The target was the putative sporulation protein YqfC from Eubacteriales: MNVPGDVLYGDVLVRLSGNREAIIENYKGILLYTPEEIAVACKKFTLRFCGEHMHIQYFSGSDMKVIGTIETITYVSNGDLCF

The starting binder was an antibody Fv: VH: QVQLVQSGAEVKETGESLNISCKVSGNSFTIYFISWVRQMPGNGLEWMGRIEHGNSGTNYRPSFQGHVTISADKSTSTAYLQWRSLKASDTAMYYCARDALAIFRGKIYSTSPYIWGQGTMVTVSS VL: EIVMTQSPLTLPVTPGAPASISCRSSQSLLNDYGNNLLDWYLQKPGQSPQLLIYLASNRLSGVPDRFSGSGSGTDFTLKISRVEAEDVGVYYCMQSLDGHDFGQGTRLEIK

Here is the predicted structure of the unmutated complex.
């Protein structure tokens, strides 16, 4: 299946390894970064990671890796998010 | 869990030096910032400045530049607020806070005090 | 330095009634990326401040959904849809565009 280029560059991709690791690709920005909450701005929504002892192991302009204990991942509608 | 524990209350006289501390405990593996916030008796909150814990980069509110020193000890995860010579107007509650970060295109573009210490009361008498 | 002006400074509210707190900044808090760098804090009696709302409208995890933030540019509002006894304290807005400046605070009281 061929994926259009704008779909690849627009949609957030999340790869989970158990509840200890998440690799997030094509995110727009990080609105909040704490050990208990990481709010990741995406194209159409915010992904809210809640847990314990979370930290970002690495990040680039559009990719990052979160490690720690991930308890919930929630899609959150934010009104006027812009990136 | 991450906690900030501040040093105890201080009763000092005008002209004395003072160093108060803020120890960060818990499992933190990330870059973080510690802010200091003053609350004079009966008044609101006043941000004094912050330090990046790790590289000791500081950012001061201009009115506090040169009046206090913000520093950190990387090996003990402790931030400090220091005066060389206290004034009676330094009487206040002092909070430290670990900032939450906002990041865009790989850069930190804002911080916000998030996890707060219990406060250190400083009383300066003439 | 950005002047942050809150109103009212004292807000007596009947339990269960809504509350609304205004915050105005002396310059726009909208950054180059389109986000409003405005936070709301609550300081309950005898406690350290706590963050409630970040980037104007985002509720911190664990903050009840009766709290909501809105506004853009220079005008911002915190609303509590149904005030409860535990909401008593002083509310501060804070700008994060250039260092930090707090508003003077709004004391919420139950009458």
């Amino acid at each position: 299946m061929n994926v259009p280029g704008d779909v690849l560059y627009g949609d957030v991709l999340v790869r989970l390894s158990g509840n200890r690791e998440a690799i997030i690709e094509n995110y727009k920005g990080i609105l909040l970064y704490t050990p208990e909450e990481i709010a990741v701005a995406c194209k159409k929504f915010t992904l809210r990671f809640c847990g314990e002892h979370m930290h970002i192991q690495y990040f680039s302009g559009s990719d990052m890796k979160v490690i720690g204990t991930i308890e919930t991942i929630t899609y959150v509608s934010n009104g006027d998010l812009c990136f | 869990q991450v906690q900030l524990v501040q040093s105890g209350a201080e009763v000092k006289e005008t002209g004395e030096s003072l160093n108060i501390s803020c120890k960060v405990s818990g499992n933190s593996f990330t870059i973080y910032f510690i802010s200091w916030v003053r609350q004079m008796p009966g008044n609101g909150l006043e941000w004094m400045g912050r330090i990046e814990h790790g590289n000791s980069g500081t950012n001061y509110r201009p009115s506090f530049q040169g009046h206090v020193t913000i520093s950190a000890d990387k090996s003990t995860s402790t931030a400090y607020l220091q005066w060389r010579s206290l004034k009676a107007s330094d009487t206040a509650m002092y909070y430290c806070a670990r900032d939450a970060l906002a990041i865009f295109r790989g850069k930190i573009y804002s911080t916000s005090p998030y996890i707060w210490g219990q406060g250190t009361m400083v009383t300066v008498s003439s | 330095e950005i002047v942050m002006t809150q109103s009212p400074l004292t807000l007596p509210v009947t339990p269960g009634a809504p509350a609304s707190i205004s915050c105005r900044s002396s310059q726009s808090l909208l950054n180059d990326y389109g986000n409003n760098l405005l936070d709301w804090y609550l300081q309950k009696p005898g406690q350290s401040p706590q963050l409630l709302i970040y980037l104007a409208s985002n509720r911190l995890s664990g903050v009840p959904d009766r709290f909501s933030g809105s506004g853009s540019g220079t005008d911002f509002t915190l609303k509590i849809s149904r005030v409860e006894a535990e909401d008593v304290g002083v509310y501060y807005c804070m700008q994060s565009l250039d260092g930090h400046d707090f508003g003077q605070g709004t004391r919420l009281e139950i009458k």

The site centred on target residues I30 to E37, where hydrophobic side chains and an accessible strand backbone lead into P35 and the acidic pair E36 and E37. CDR-H3 of the heavy chain (HC) hydrogen-bonded to that backbone, while the CDR-L2 region of the light chain (LC) covered target L31 and L32. CDR-H1 met target H55.

Antibody residues carry an HC or LC prefix here, and numbering runs sequentially along each chain. All structures and binding outcomes were computed, and none was measured in an experiment.

The first mutant, HC F29S, improved predicted binding over the starting design and was carried forward. The phenylalanine in CDR-H1 had rested against target H55, whereas the serine found no lasting partner. In CDR-H3, HC I108 gained contact with target F59, HC F104 left target K28, and HC Y114 lost its hydrogen bond to target E36. A smaller residue may have let the loops settle more comfortably, though the contacts offered no clear explanation.

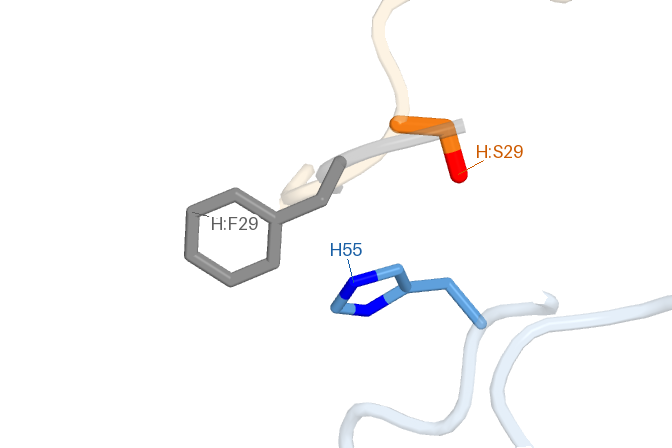
HC F29S beside target H55, with the old side chain in gray, the new one in orange and the target in blue. Dashes in these pictures mark polar contacts in a single prediction; some don't hold up in repeat predictions, and the text doesn't count them.

Introducing HC L101I, HC F104G and HC G106T together lowered predicted binding sharply. In the best design so far, HC L101 lay against target Y33 and shared a backbone hydrogen bond with it. HC F104 grazed target I30 and L31, and HC G106 grazed target F59. The mutant could not be placed reliably, so its contacts were unknown. Adding beta-branched residues and moving a glycine could have reshaped CDR-H3, but no single mutation could be blamed.

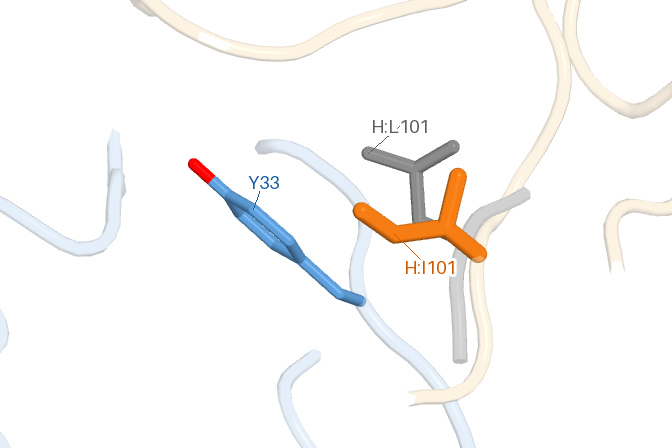
HC L101I with target Y33.

Between the best design so far and the LC S61P mutant, the better predicted binder was the former. The serine in CDR-L2 had hydrogen-bonded through its backbone to target E37. Proline instead pressed against target E36, E37 and C50, and the pose shifted. LC Y54 exchanged its contact with target L31 for a hydrogen bond to target E37, and HC Y114 regained its bond to target E36. Proline has no backbone amide hydrogen to donate, and the new contacts apparently did not repay the lost bond.

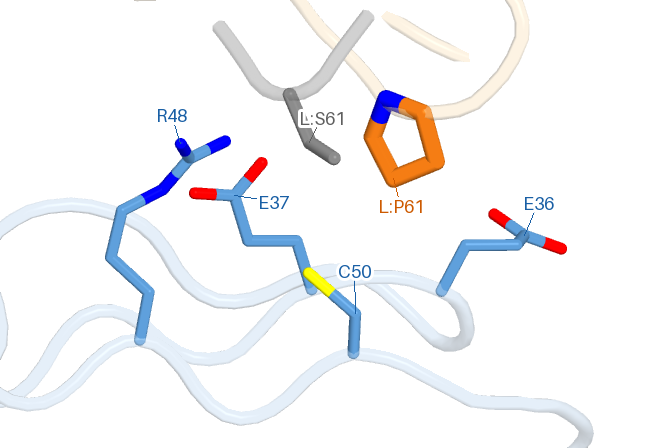
LC S61P with target E36, E37, R48 and C50.

LC N58R was a probable improvement in modelled binding and became the best design so far. The asparagine in CDR-L2 had only brushed target L31. Arginine lay against that leucine and hydrogen-bonded to target T46 and the backbone of target N78. It likely suited the spot because its long aliphatic stem could cover a hydrophobic residue while its tip reached polar groups beyond.

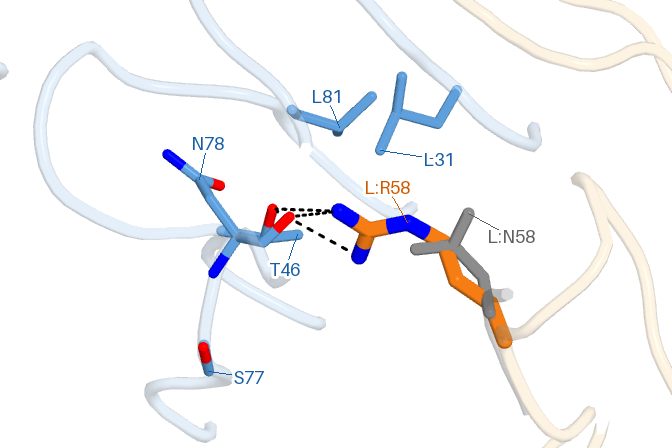
LC N58R with target L31, T46, S77, N78 and L81.

For the HC L101D mutant, predicted binding strength shrank greatly. Aspartate kept the backbone hydrogen bond to target Y33 but lost the leucine's packing against that residue. Backbone pairing therefore seemed insufficient at this CDR-H3 position. A short, charged side chain covers an aromatic ring poorly and is costly to withdraw from water.

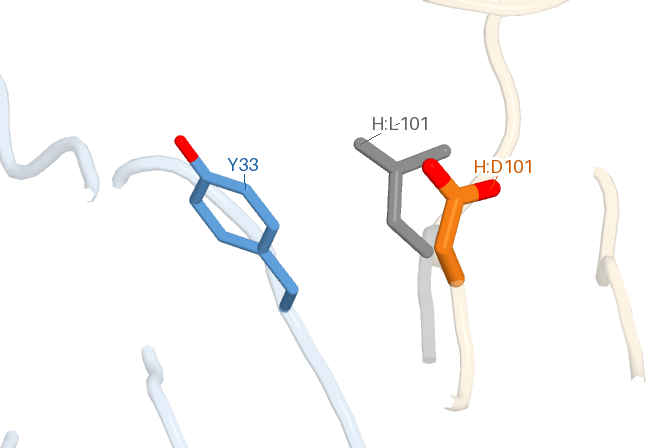
HC L101D with target Y33.

Relative to the best design so far, HC R105D improved computed binding and was kept. Neither residue at this CDR-H3 position held a persistent contact with the target, although neighbouring HC F104 now settled against target I30. The charge reversal may have altered the loop's shape or its longer-range electrostatics, so any benefit appeared to be indirect.

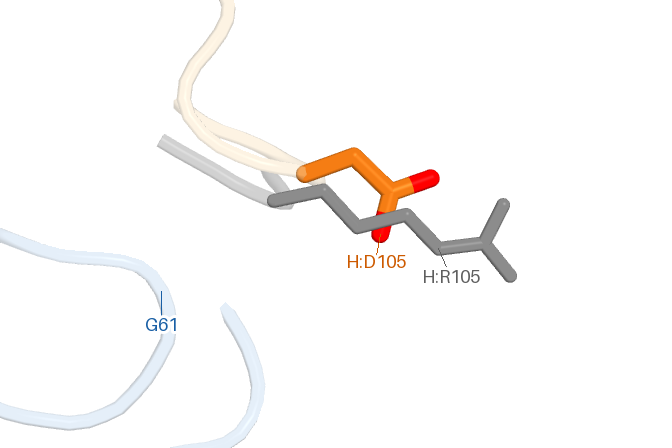
HC R105D with target G61.

Introducing HC S28D left predicted binding about the same, and the serine stayed. It had skimmed target H55 from CDR-H1, and the aspartate skimmed both target H53 and H55. A carboxylate can pair with histidine, but these contacts were probably too glancing to matter.

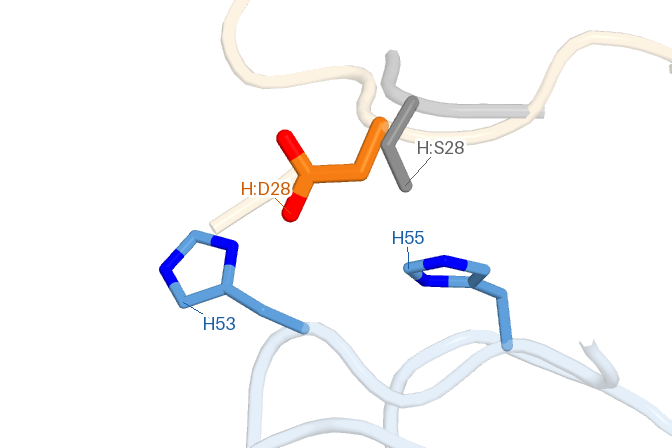
HC S28D with target H53 and H55.

Of the best design so far and the LC D98E mutant, neither was predicted to bind better, so the mutation was dropped. This CDR-L3 position did not engage the target with either residue. Lengthening a side chain while preserving its charge presumably changed little that the target could sense.

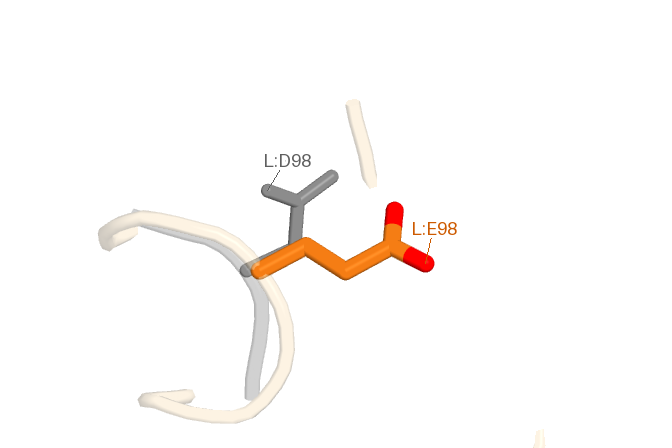
LC D98E, with no target residue near enough to draw.

The combination of HC T30P, HC K107E and LC L37A was a probable gain in predicted binding, and all three were carried forward. None of the old residues had consistently touched the target. HC P30 now lightly met target H55 and I56, HC E107 grazed target F59, and LC A37 stayed out of contact.

Hydrogen bonds formed from HC S28 to target H55, HC S29 to target Y33, and HC Y114 to target E36. Meanwhile, packing was lost between HC A100 and target L32, HC F104 and target I30, and HC I108 and target F59. Proline may have steadied CDR-H1 in a useful shape, but the three contributions could not be separated.

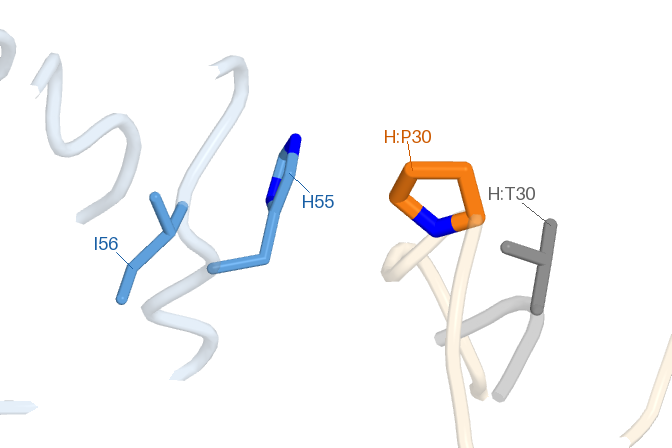
HC T30P with target H55 and I56.

When HC S28D was tried on this new background, predicted binding strength held level, and the serine again stayed. Its hydrogen bond to target H55 gave way to simple packing by the aspartate. Either the two interactions were of similar worth, or the bond contributed little.

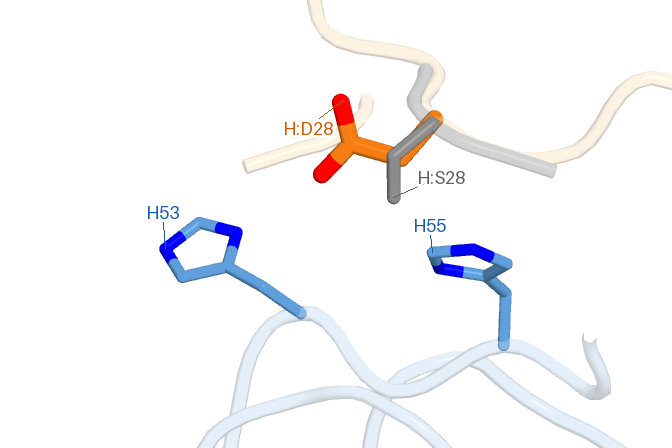
HC S28D on the updated background, with target H53 and H55.

Together, HC S29A, HC I115L and LC L55R did essentially nothing to modelled binding and were not kept. HC A29 lost the hydrogen bond to target Y33, and HC L115 lost contact with target P35. LC R55 bonded to the backbone of target L31, replacing the leucine's packing there. Elsewhere, hydrogen bonds to target H53, H55 and E36 disappeared, packing from CDR-H3 against target L32 and F59 was regained, and LC Y33 formed a backbone bond with target C82. Gains and losses may have cancelled.

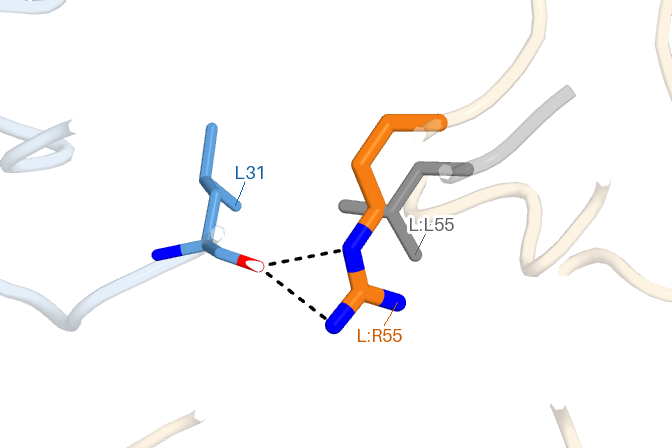
LC L55R with target L31.

Introducing HC A100N lowered predicted binding severely. The alanine in CDR-H3 had sat lightly against target L32, Y33 and T34, while asparagine made firmer contact with target L32. The likely problem was a larger, polar amide placed against a leucine without a hydrogen-bond partner on the target. Closer contact need not help when the chemistry is mismatched.

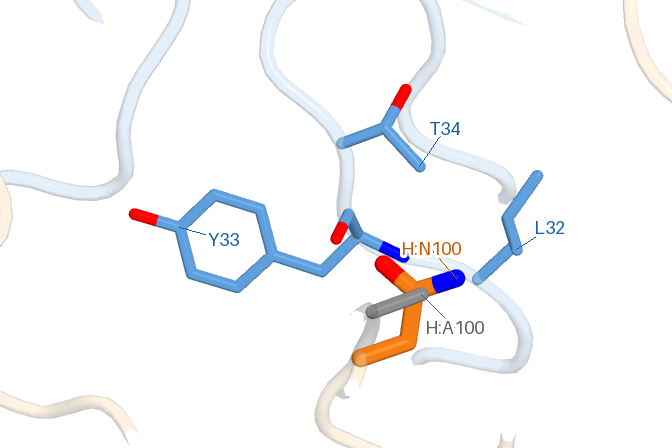
HC A100N with target L32, Y33 and T34.

Compared with the LC R58L mutant, the best design so far remained the better predicted binder. Leucine found target L81 but gave up both the arginine's contact with target L31 and its hydrogen bond to the target N78 backbone. Together with the earlier asparagine, this suggested that the position rewarded reach and a polar tip in combination.

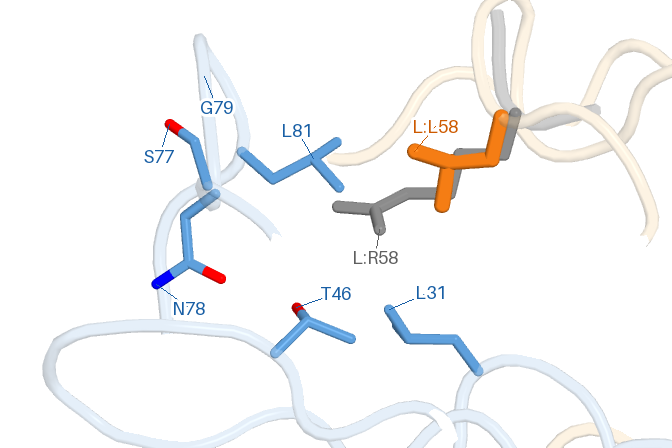
LC R58L with target L31, T46, N78 and L81.

LC G34R was a probable wash for computed binding and was set aside. Glycine and arginine alike made only faint contact with target L81 from CDR-L1. The added side chain apparently found nothing useful at this edge of the interface.

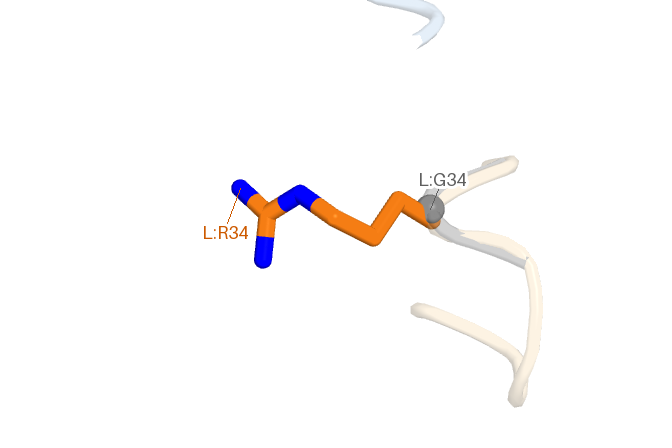
LC G34R, with no target residue close enough to be shown.

For the HC Y114D mutant, expected binding strength fell steeply. The tyrosine in CDR-H3 had leaned on target T34 and hydrogen-bonded to target E36. Aspartate still touched target T34 but put a negative charge near the glutamate, probably replacing an attraction with a repulsion. LC L60 also lost contact with target L32.

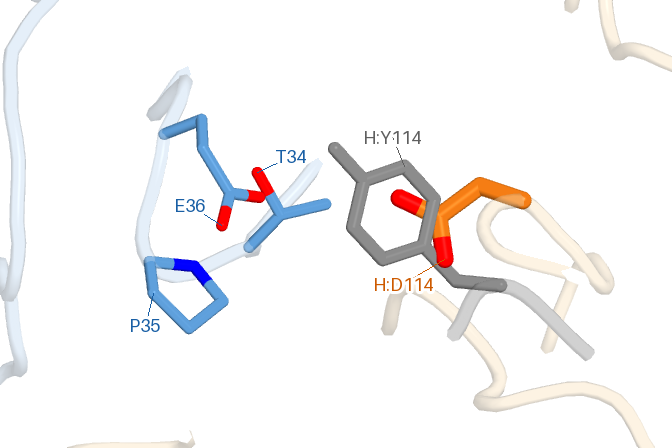
HC Y114D with target T34, P35 and E36.

The best design overall carried HC F29S, HC T30P, HC R105D, HC K107E, LC L37A and LC N58R. It was predicted to bind far better than the start, with a confidently modelled interface.

Its sequence was: VH: QVQLVQSGAEVKETGESLNISCKVSGNSSPIYFISWVRQMPGNGLEWMGRIEHGNSGTNYRPSFQGHVTISADKSTSTAYLQWRSLKASDTAMYYCARDALAIFDGEIYSTSPYIWGQGTMVTVSS VL: EIVMTQSPLTLPVTPGAPASISCRSSQSLLNDYGNNALDWYLQKPGQSPQLLIYLASRRLSGVPDRFSGSGSGTDFTLKISRVEAEDVGVYYCMQSLDGHDFGQGTRLEIK

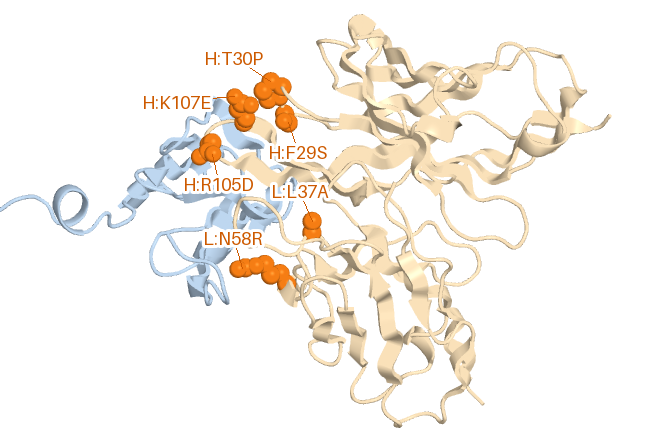
The whole final complex, with the target in pale blue, the binder in pale orange and side chains that differ from the start as orange spheres.

Overall, the predictions favored a CDR-H3 that paired with the target backbone while covering it with hydrophobic side chains: HC L101 at target Y33, and HC I103 at target I30, also reaching target F59. They preferred a small residue at HC 100 and a tyrosine at HC 114, able to donate a hydrogen bond to target E36. LC Y54, LC L55 and LC L60 covered the target L31 and L32 patch, helped by a long hydrogen-bond donor at LC 58 and a backbone free to bond with target E37 at LC 61. At the margins, serine was favored over phenylalanine at HC 29, and aspartate over arginine at HC 105.

The predictions argued against aspartate facing target Y33 or E36, polar bulk at HC 100, proline at LC 61, and a shorter, purely hydrophobic side chain at LC 58.